Substitutions in a nanobody designed against acyl carrier protein

The target was acyl carrier protein: MIFEKVRKVIAEHLGINEAEVQLDSKFQEDLGVDSLDIFEIAMELEEEFDLEISNEDLEGIKTIGNLVDYISSKVE

The starting nanobody, numbered sequentially along its chain, was: EVQLVESGGGLVQPGGSLRLSCAASGFKLDRTANAWYRQAPGKGRELVAGIFSDGRAVYADSVKGRFTISRDNAKNTLYLQMNSLRPEDTAVYYCAARSRDGGRHYRNLHWGQGTLVTVSS

A model of the two together, with the target as the first chain:
Amino acid sequence: MIFEKVRKVIAEHLGINEAEVQLDSKFQEDLGVDSLDIFEIAMELEEEFDLEISNEDLEGIKTIGNLVDYISSKVE
Amino acid sequence: EVQLVESGGGLVQPGGSLRLSCAASGFKLDRTANAWYRQAPGKGRELVAGIFSDGRAVYADSVKGRFTISRDNAKNTLYLQMNSLRPEDTAVYYCAARSRDGGRHYRNLHWGQGTLVTVSS
Repeated sequence: MIFEKVRKVIAEHLGINEAEVQLDSKFQEDLGVDSLDIFEIAMELEEEFDLEISNEDLEGIKTIGNLVDYISSKVE
Repeated sequence: EVQLVESGGGLVQPGGSLRLSCAASGFKLDRTANAWYRQAPGKGRELVAGIFSDGRAVYADSVKGRFTISRDNAKNTLYLQMNSLRPEDTAVYYCAARSRDGGRHYRNLHWGQGTLVTVSS
């Protein structure tokens, strides 16, 4: 589903195990994601879900769960 | 037909400037994120600068303050202004953009053919 696809994209981008990516994981504190990583992940998610993802939409997203909720709102 | 056409590369002395262009046809650039990547000899392709659909830009640390990504939506063209060029900026530069297909095409990310930038005295 959405979380599983998001988890896979992030884990592949960062070169980490999918199990390390959980809904309560924080992008910066837990996963070490910087703004360049977020941009590339956003491009990959735009492809995976056929979405438009703006920087403004991402500014309030701190956890994987926040990102999954955001994507869910766009595809539903 | 979906196409990205890059131009503007060339030979320039250290400290010089170049402006790269990437003209898109068959889709609108401002619907998704767009980016400039580069690949130096013997290295992998790396993100240089990106621009979100709403116009916010991000930059690799190595080019911050020297390069500016921009998009002219009326001309459907992505630009990279490169100032204060250094020998380490030598690479083939590629633009990347996604078309919003929504239909039968399952891969929407497109790349240009690349334009060579050589910074040498």

Every structure here, and the effect of every substitution, was inferred from computer predictions rather than measured.

The first variant combined T32S, D54S and R98Y in the nanobody, and its predicted binding was weaker. In the starting design, Thr32 lay against the target's Glu46, Asp54 hydrogen-bonded to the target backbone at Asn55 and Glu56, and Arg98 formed a salt bridge with target Asp50. The variant could not be placed reliably, so no single substitution could be blamed.

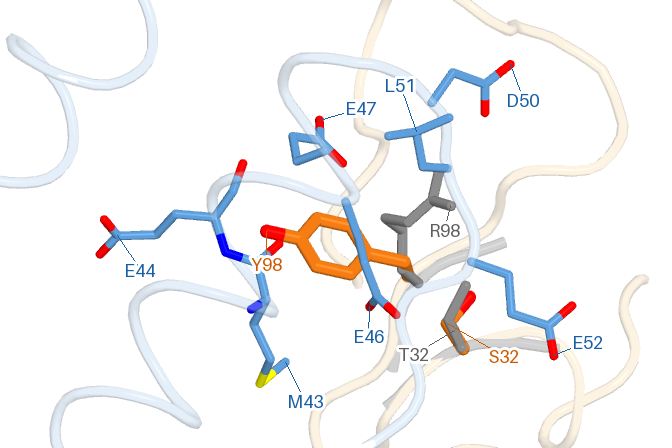
R98Y and T32S are overlaid on the earlier pose, with old side chains gray, new ones orange, and target residues including Glu46 and Asp50 blue. These views use one predicted model apiece and draw its polar contacts as dashes; the text goes by what most predictions agree on, which may be fewer bonds.

T32I with S53T also came out behind in the prediction. Both added bulk at existing contacts, Thr32 with target Glu46 and Ser53 with target Glu52. Crowding was a possible cause, but there was no dependable structure to check.

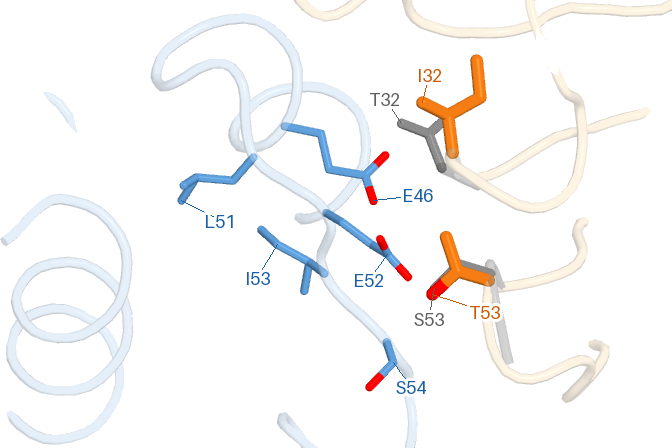
S53T and T32I are overlaid on the earlier pose near target Glu46 and Glu52.

R56G, on its own, was strongly favored by the calculation and became the parent sequence for further changes. Arg56, in CDR2, had rested on target Asn55 and paired with Glu59, whereas glycine only grazed Asn55. In exchange, the nanobody's Asp54 settled against target Asn55 and its Val58 against target Leu36. Removing the long side chain may have allowed a closer fit worth more than the salt bridge.

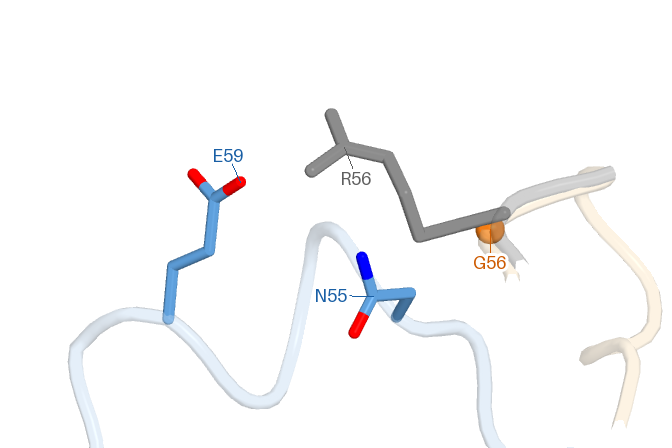
R56G is shown with target Asn55 and Glu59.

With D54Y and N108K, predicted binding was far weaker, and no credible complex emerged. Asn108 had only brushed target Glu47, while Asp54 had hydrogen-bonded to the target backbone. A short carboxylate suits backbone amides, which made its loss the likelier cause, though this was not isolated.

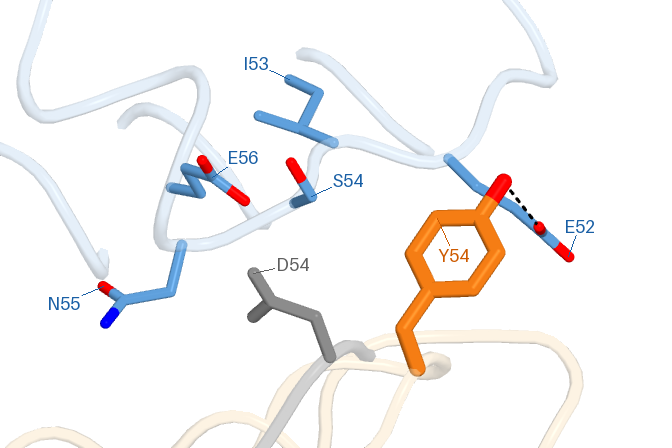
D54Y appears beside target Ser54, Asn55 and Glu56.

D54L, R100L and G102N together were strongly disfavored by the calculation. Leucine side chains could reproduce neither Asp54's hydrogen bonds nor Arg100's salt bridge to target Asp50, a residue also held by the backbone of Gly102. Lost polar contacts were a plausible explanation, although the variant's placement was uncertain.

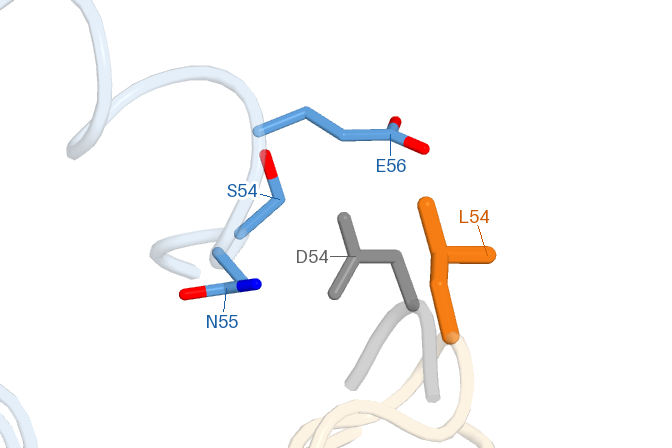
D54L is drawn with target Ser54, Asn55 and Glu56.

The single substitution A33Y fell far behind in the prediction. Ala33, in CDR1, had tucked against target Phe39 while its backbone bonded to Glu46. The variant found no convincing position on the target, suggesting that a site suited to a methyl group could not readily take a ring.

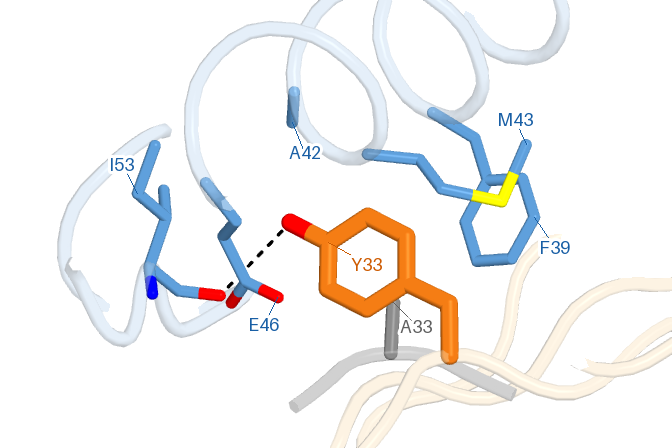
A33Y is shown among target Phe39, Met43 and Glu46.

R98V with H105G gave stronger predicted binding, and both CDR3 substitutions entered the parent sequence. Arg98 had formed salt bridges with target Glu47 and Asp50; valine simply leaned on Glu47. Meanwhile, the nanobody's Ala33 and Tyr37 gained contact with target Met43, so better nonpolar packing may have outweighed the lost charge pairs. Position 105 made no consistent contact before or after, but its contribution could not be excluded.

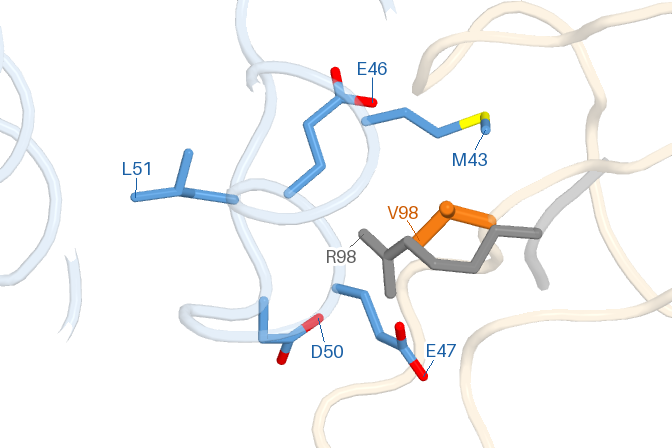
R98V appears with target Met43, Glu47 and Asp50.

F52Y left predicted binding essentially unchanged and was not kept. Either ring at this CDR2 position lay against target Phe39, Asn55 and Leu58, and the hydroxyl apparently added little.

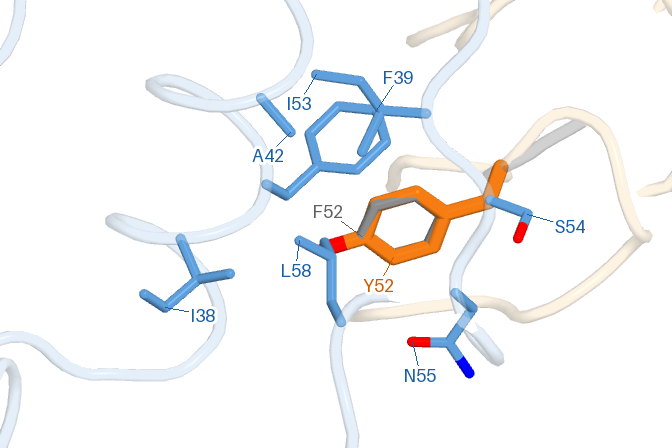
F52Y is drawn beside target Phe39, Asn55 and Leu58.

Pairing A33T with F52Y likewise came out level in the prediction, so the parent sequence stood. Thr33 kept its contact with target Phe39 and added a hydrogen bond to Glu46, but lost Met43, perhaps an even trade. Tyr52 retained the ring's contacts and also reached target Ser54.

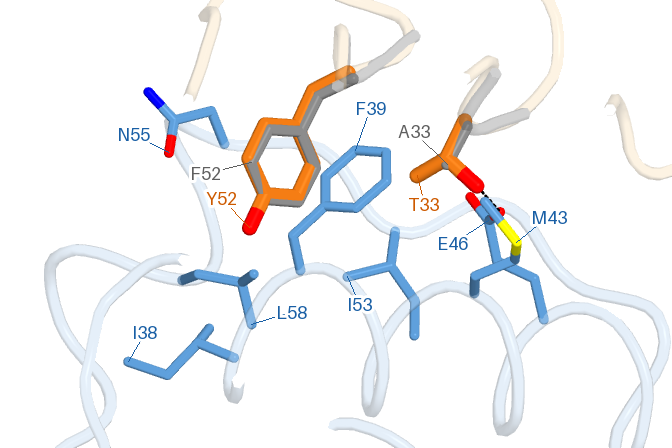
F52Y and A33T are shown with target Phe39, Glu46 and Leu58.

F52W, S99Y and R100V made predicted binding much weaker. Tryptophan extended to target Ile38 and Ala42, Val100 spread from target Leu51 to its acidic neighbors, and Tyr99 scarcely met the target. However, the nanobody's Ser53 lost its hydrogen bond to target Glu52, and its Tyr37 left Met43. The new contacts may have displaced better ones.

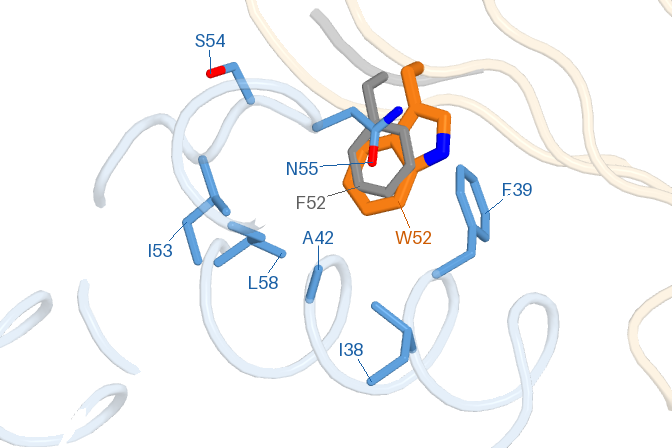
F52W appears among target Ile38, Phe39, Ala42 and Leu58.

The combination of R31H, A33M and A35Y was heavily disfavored by the calculation. Position 31 remained marginal, while the larger Met33 and Tyr35 lay against the target helix bearing Phe39 and Met43. Framework Tyr37 lost its hydrogen bond to target Glu40, and the nanobody's Asp61 approached the similarly charged target Asp34. The added bulk seemed to shift the whole interface.

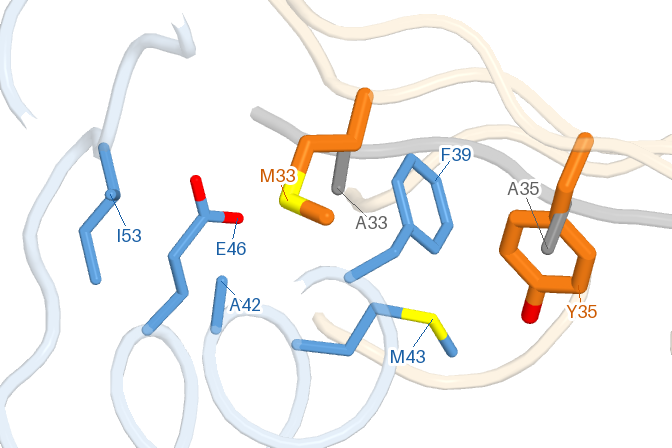
A33M and A35Y are drawn with target Phe39, Ala42 and Met43.

A33G, D54E and R100K came out far behind in the prediction. Gly33 kept the backbone bond to target Glu46 but gave up the packing on Phe39 and Met43. Glu54, one carbon longer than aspartate, no longer bonded to the target backbone. Lys100 gained a salt bridge to target Asp50, apparently too little to compensate.

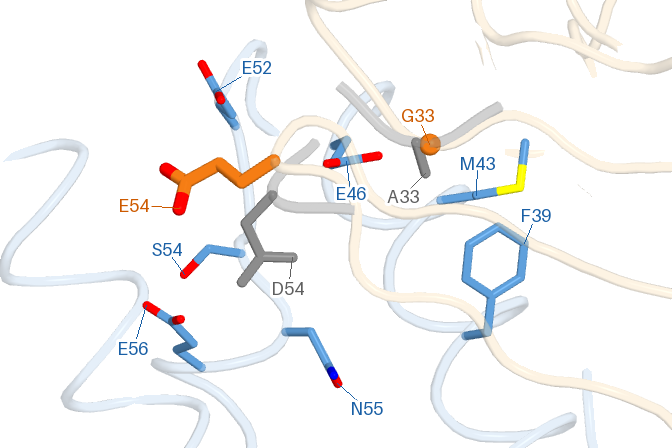
D54E and A33G are shown with target Phe39, Met43, Asn55 and Glu56.

A33T, G102Y and Y106R were favored by the calculation, and all three joined the parent sequence. Thr33 hydrogen-bonded to target Glu46 while retaining Phe39 and Met43. In CDR3, Tyr102 lost glycine's backbone bond to target Asp50, but the nanobody's Arg107 now bonded to that residue. Arg106, unlike the tyrosine before it, engaged the target backbone at Glu47 and Glu48, and Arg31 in CDR1 paired with target Glu52. Arginine plausibly suited this acidic stretch, although the credit could not be divided.

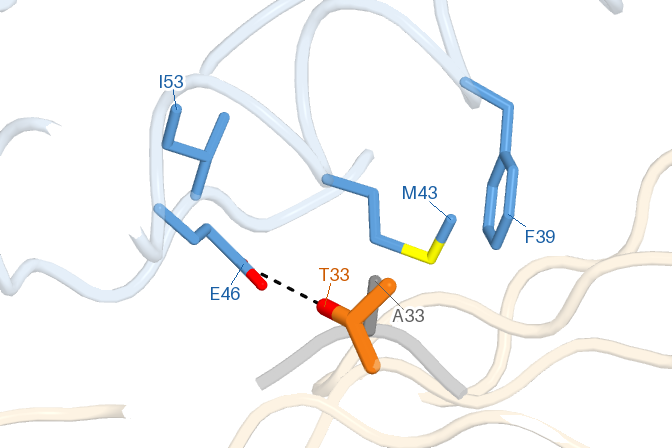
A33T appears beside target Phe39, Met43 and Glu46.

T33Y alone sharply weakened predicted binding. The ring lay across target Phe39, Ala42, Met43 and Glu46 and bonded to the backbone of Ile53. Yet threonine's hydrogen bond to Glu46 disappeared, as did the one from the nanobody's Ser53 to target Glu52. Once again, tyrosine seemed too large here.

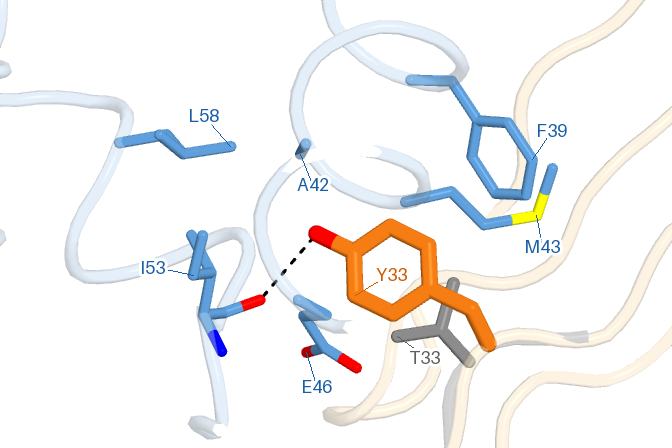
T33Y is drawn with target Phe39, Glu46 and Ile53.

For R31K with F52N, predicted binding was far weaker. Lys31 did not maintain arginine's salt bridge to target Glu52. Asn52 still met target Asn55 but lost Phe39 and Leu58, hydrophobic partners poorly suited to a small amide. Either loss could have mattered.

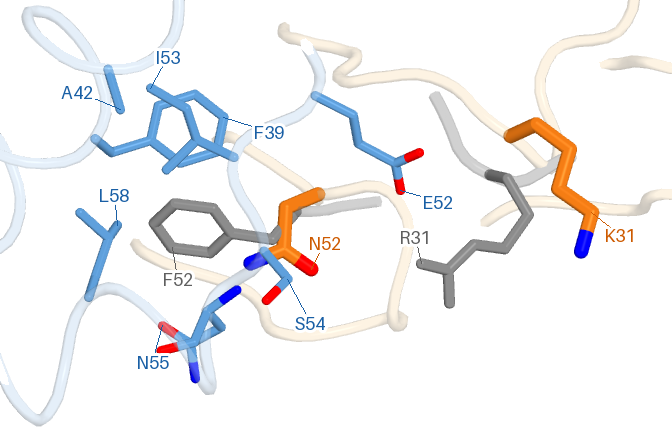
F52N and R31K are shown with target Phe39, Glu52 and Leu58.

F52Y with N108R came out ahead in the prediction, and both were kept. The contacts did not explain why: Tyr52 had the same partners as phenylalanine, and Arg108, like asparagine, only skimmed target Glu47. Since F52Y had been neutral in an earlier parent sequence, longer-range attraction between arginine and the acidic target was one possibility.

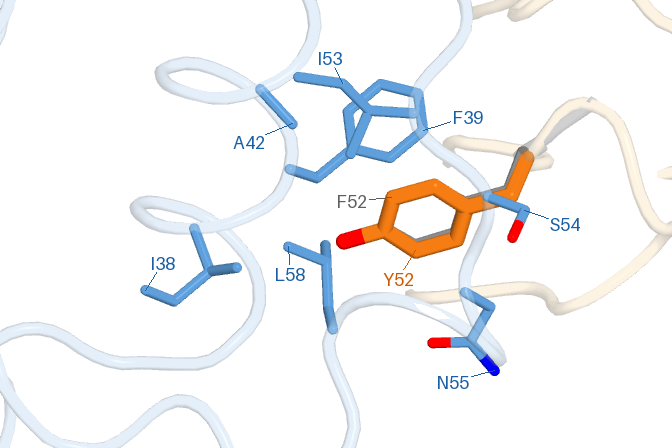
F52Y appears among target Phe39, Asn55 and Leu58.

That variant was the best overall, with far stronger predicted binding than the start and a confidently modelled interface. It carried A33T, F52Y, R56G, R98V, G102Y, H105G, Y106R and N108R: EVQLVESGGGLVQPGGSLRLSCAASGFKLDRTTNAWYRQAPGKGRELVAGIYSDGGAVYADSVKGRFTISRDNAKNTLYLQMNSLRPEDTAVYYCAAVSRDYGRGRRRLHWGQGTLVTVSS

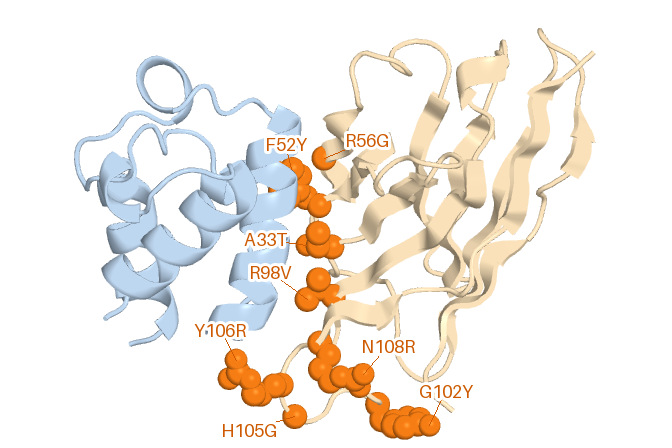
The final complex is shown with the target pale blue, the nanobody pale orange, and side chains that differ from the start as orange spheres.

So what did this target want from a binder? The predictions favored close nonpolar packing around its Phe39 and Met43, supplied by the nanobody's Thr33, Ala35, Tyr37, Leu47, Val58, Val98 and Leu109. Position 33 did best with a small side chain, alanine or threonine, and position 52 with phenylalanine or tyrosine spanning target Phe39 and Leu58.

Around that core, the favored designs kept hydrogen bonds from Tyr37 to target Glu40, from Ser53 to target Glu52, and from Asp54 to the target backbone. In the best design, arginines met the acidic rim: Arg31 at Glu52, and Arg100, Arg106 and Arg107 around Asp50. Salt bridges were not always worth keeping, however, since glycine was much preferred to arginine at position 56.

The predictions argued most clearly against tyrosine at position 33. They also cautioned against replacing Asp54, enlarging Ala35, or putting tryptophan or asparagine at position 52, although those changes were only tried alongside other substitutions.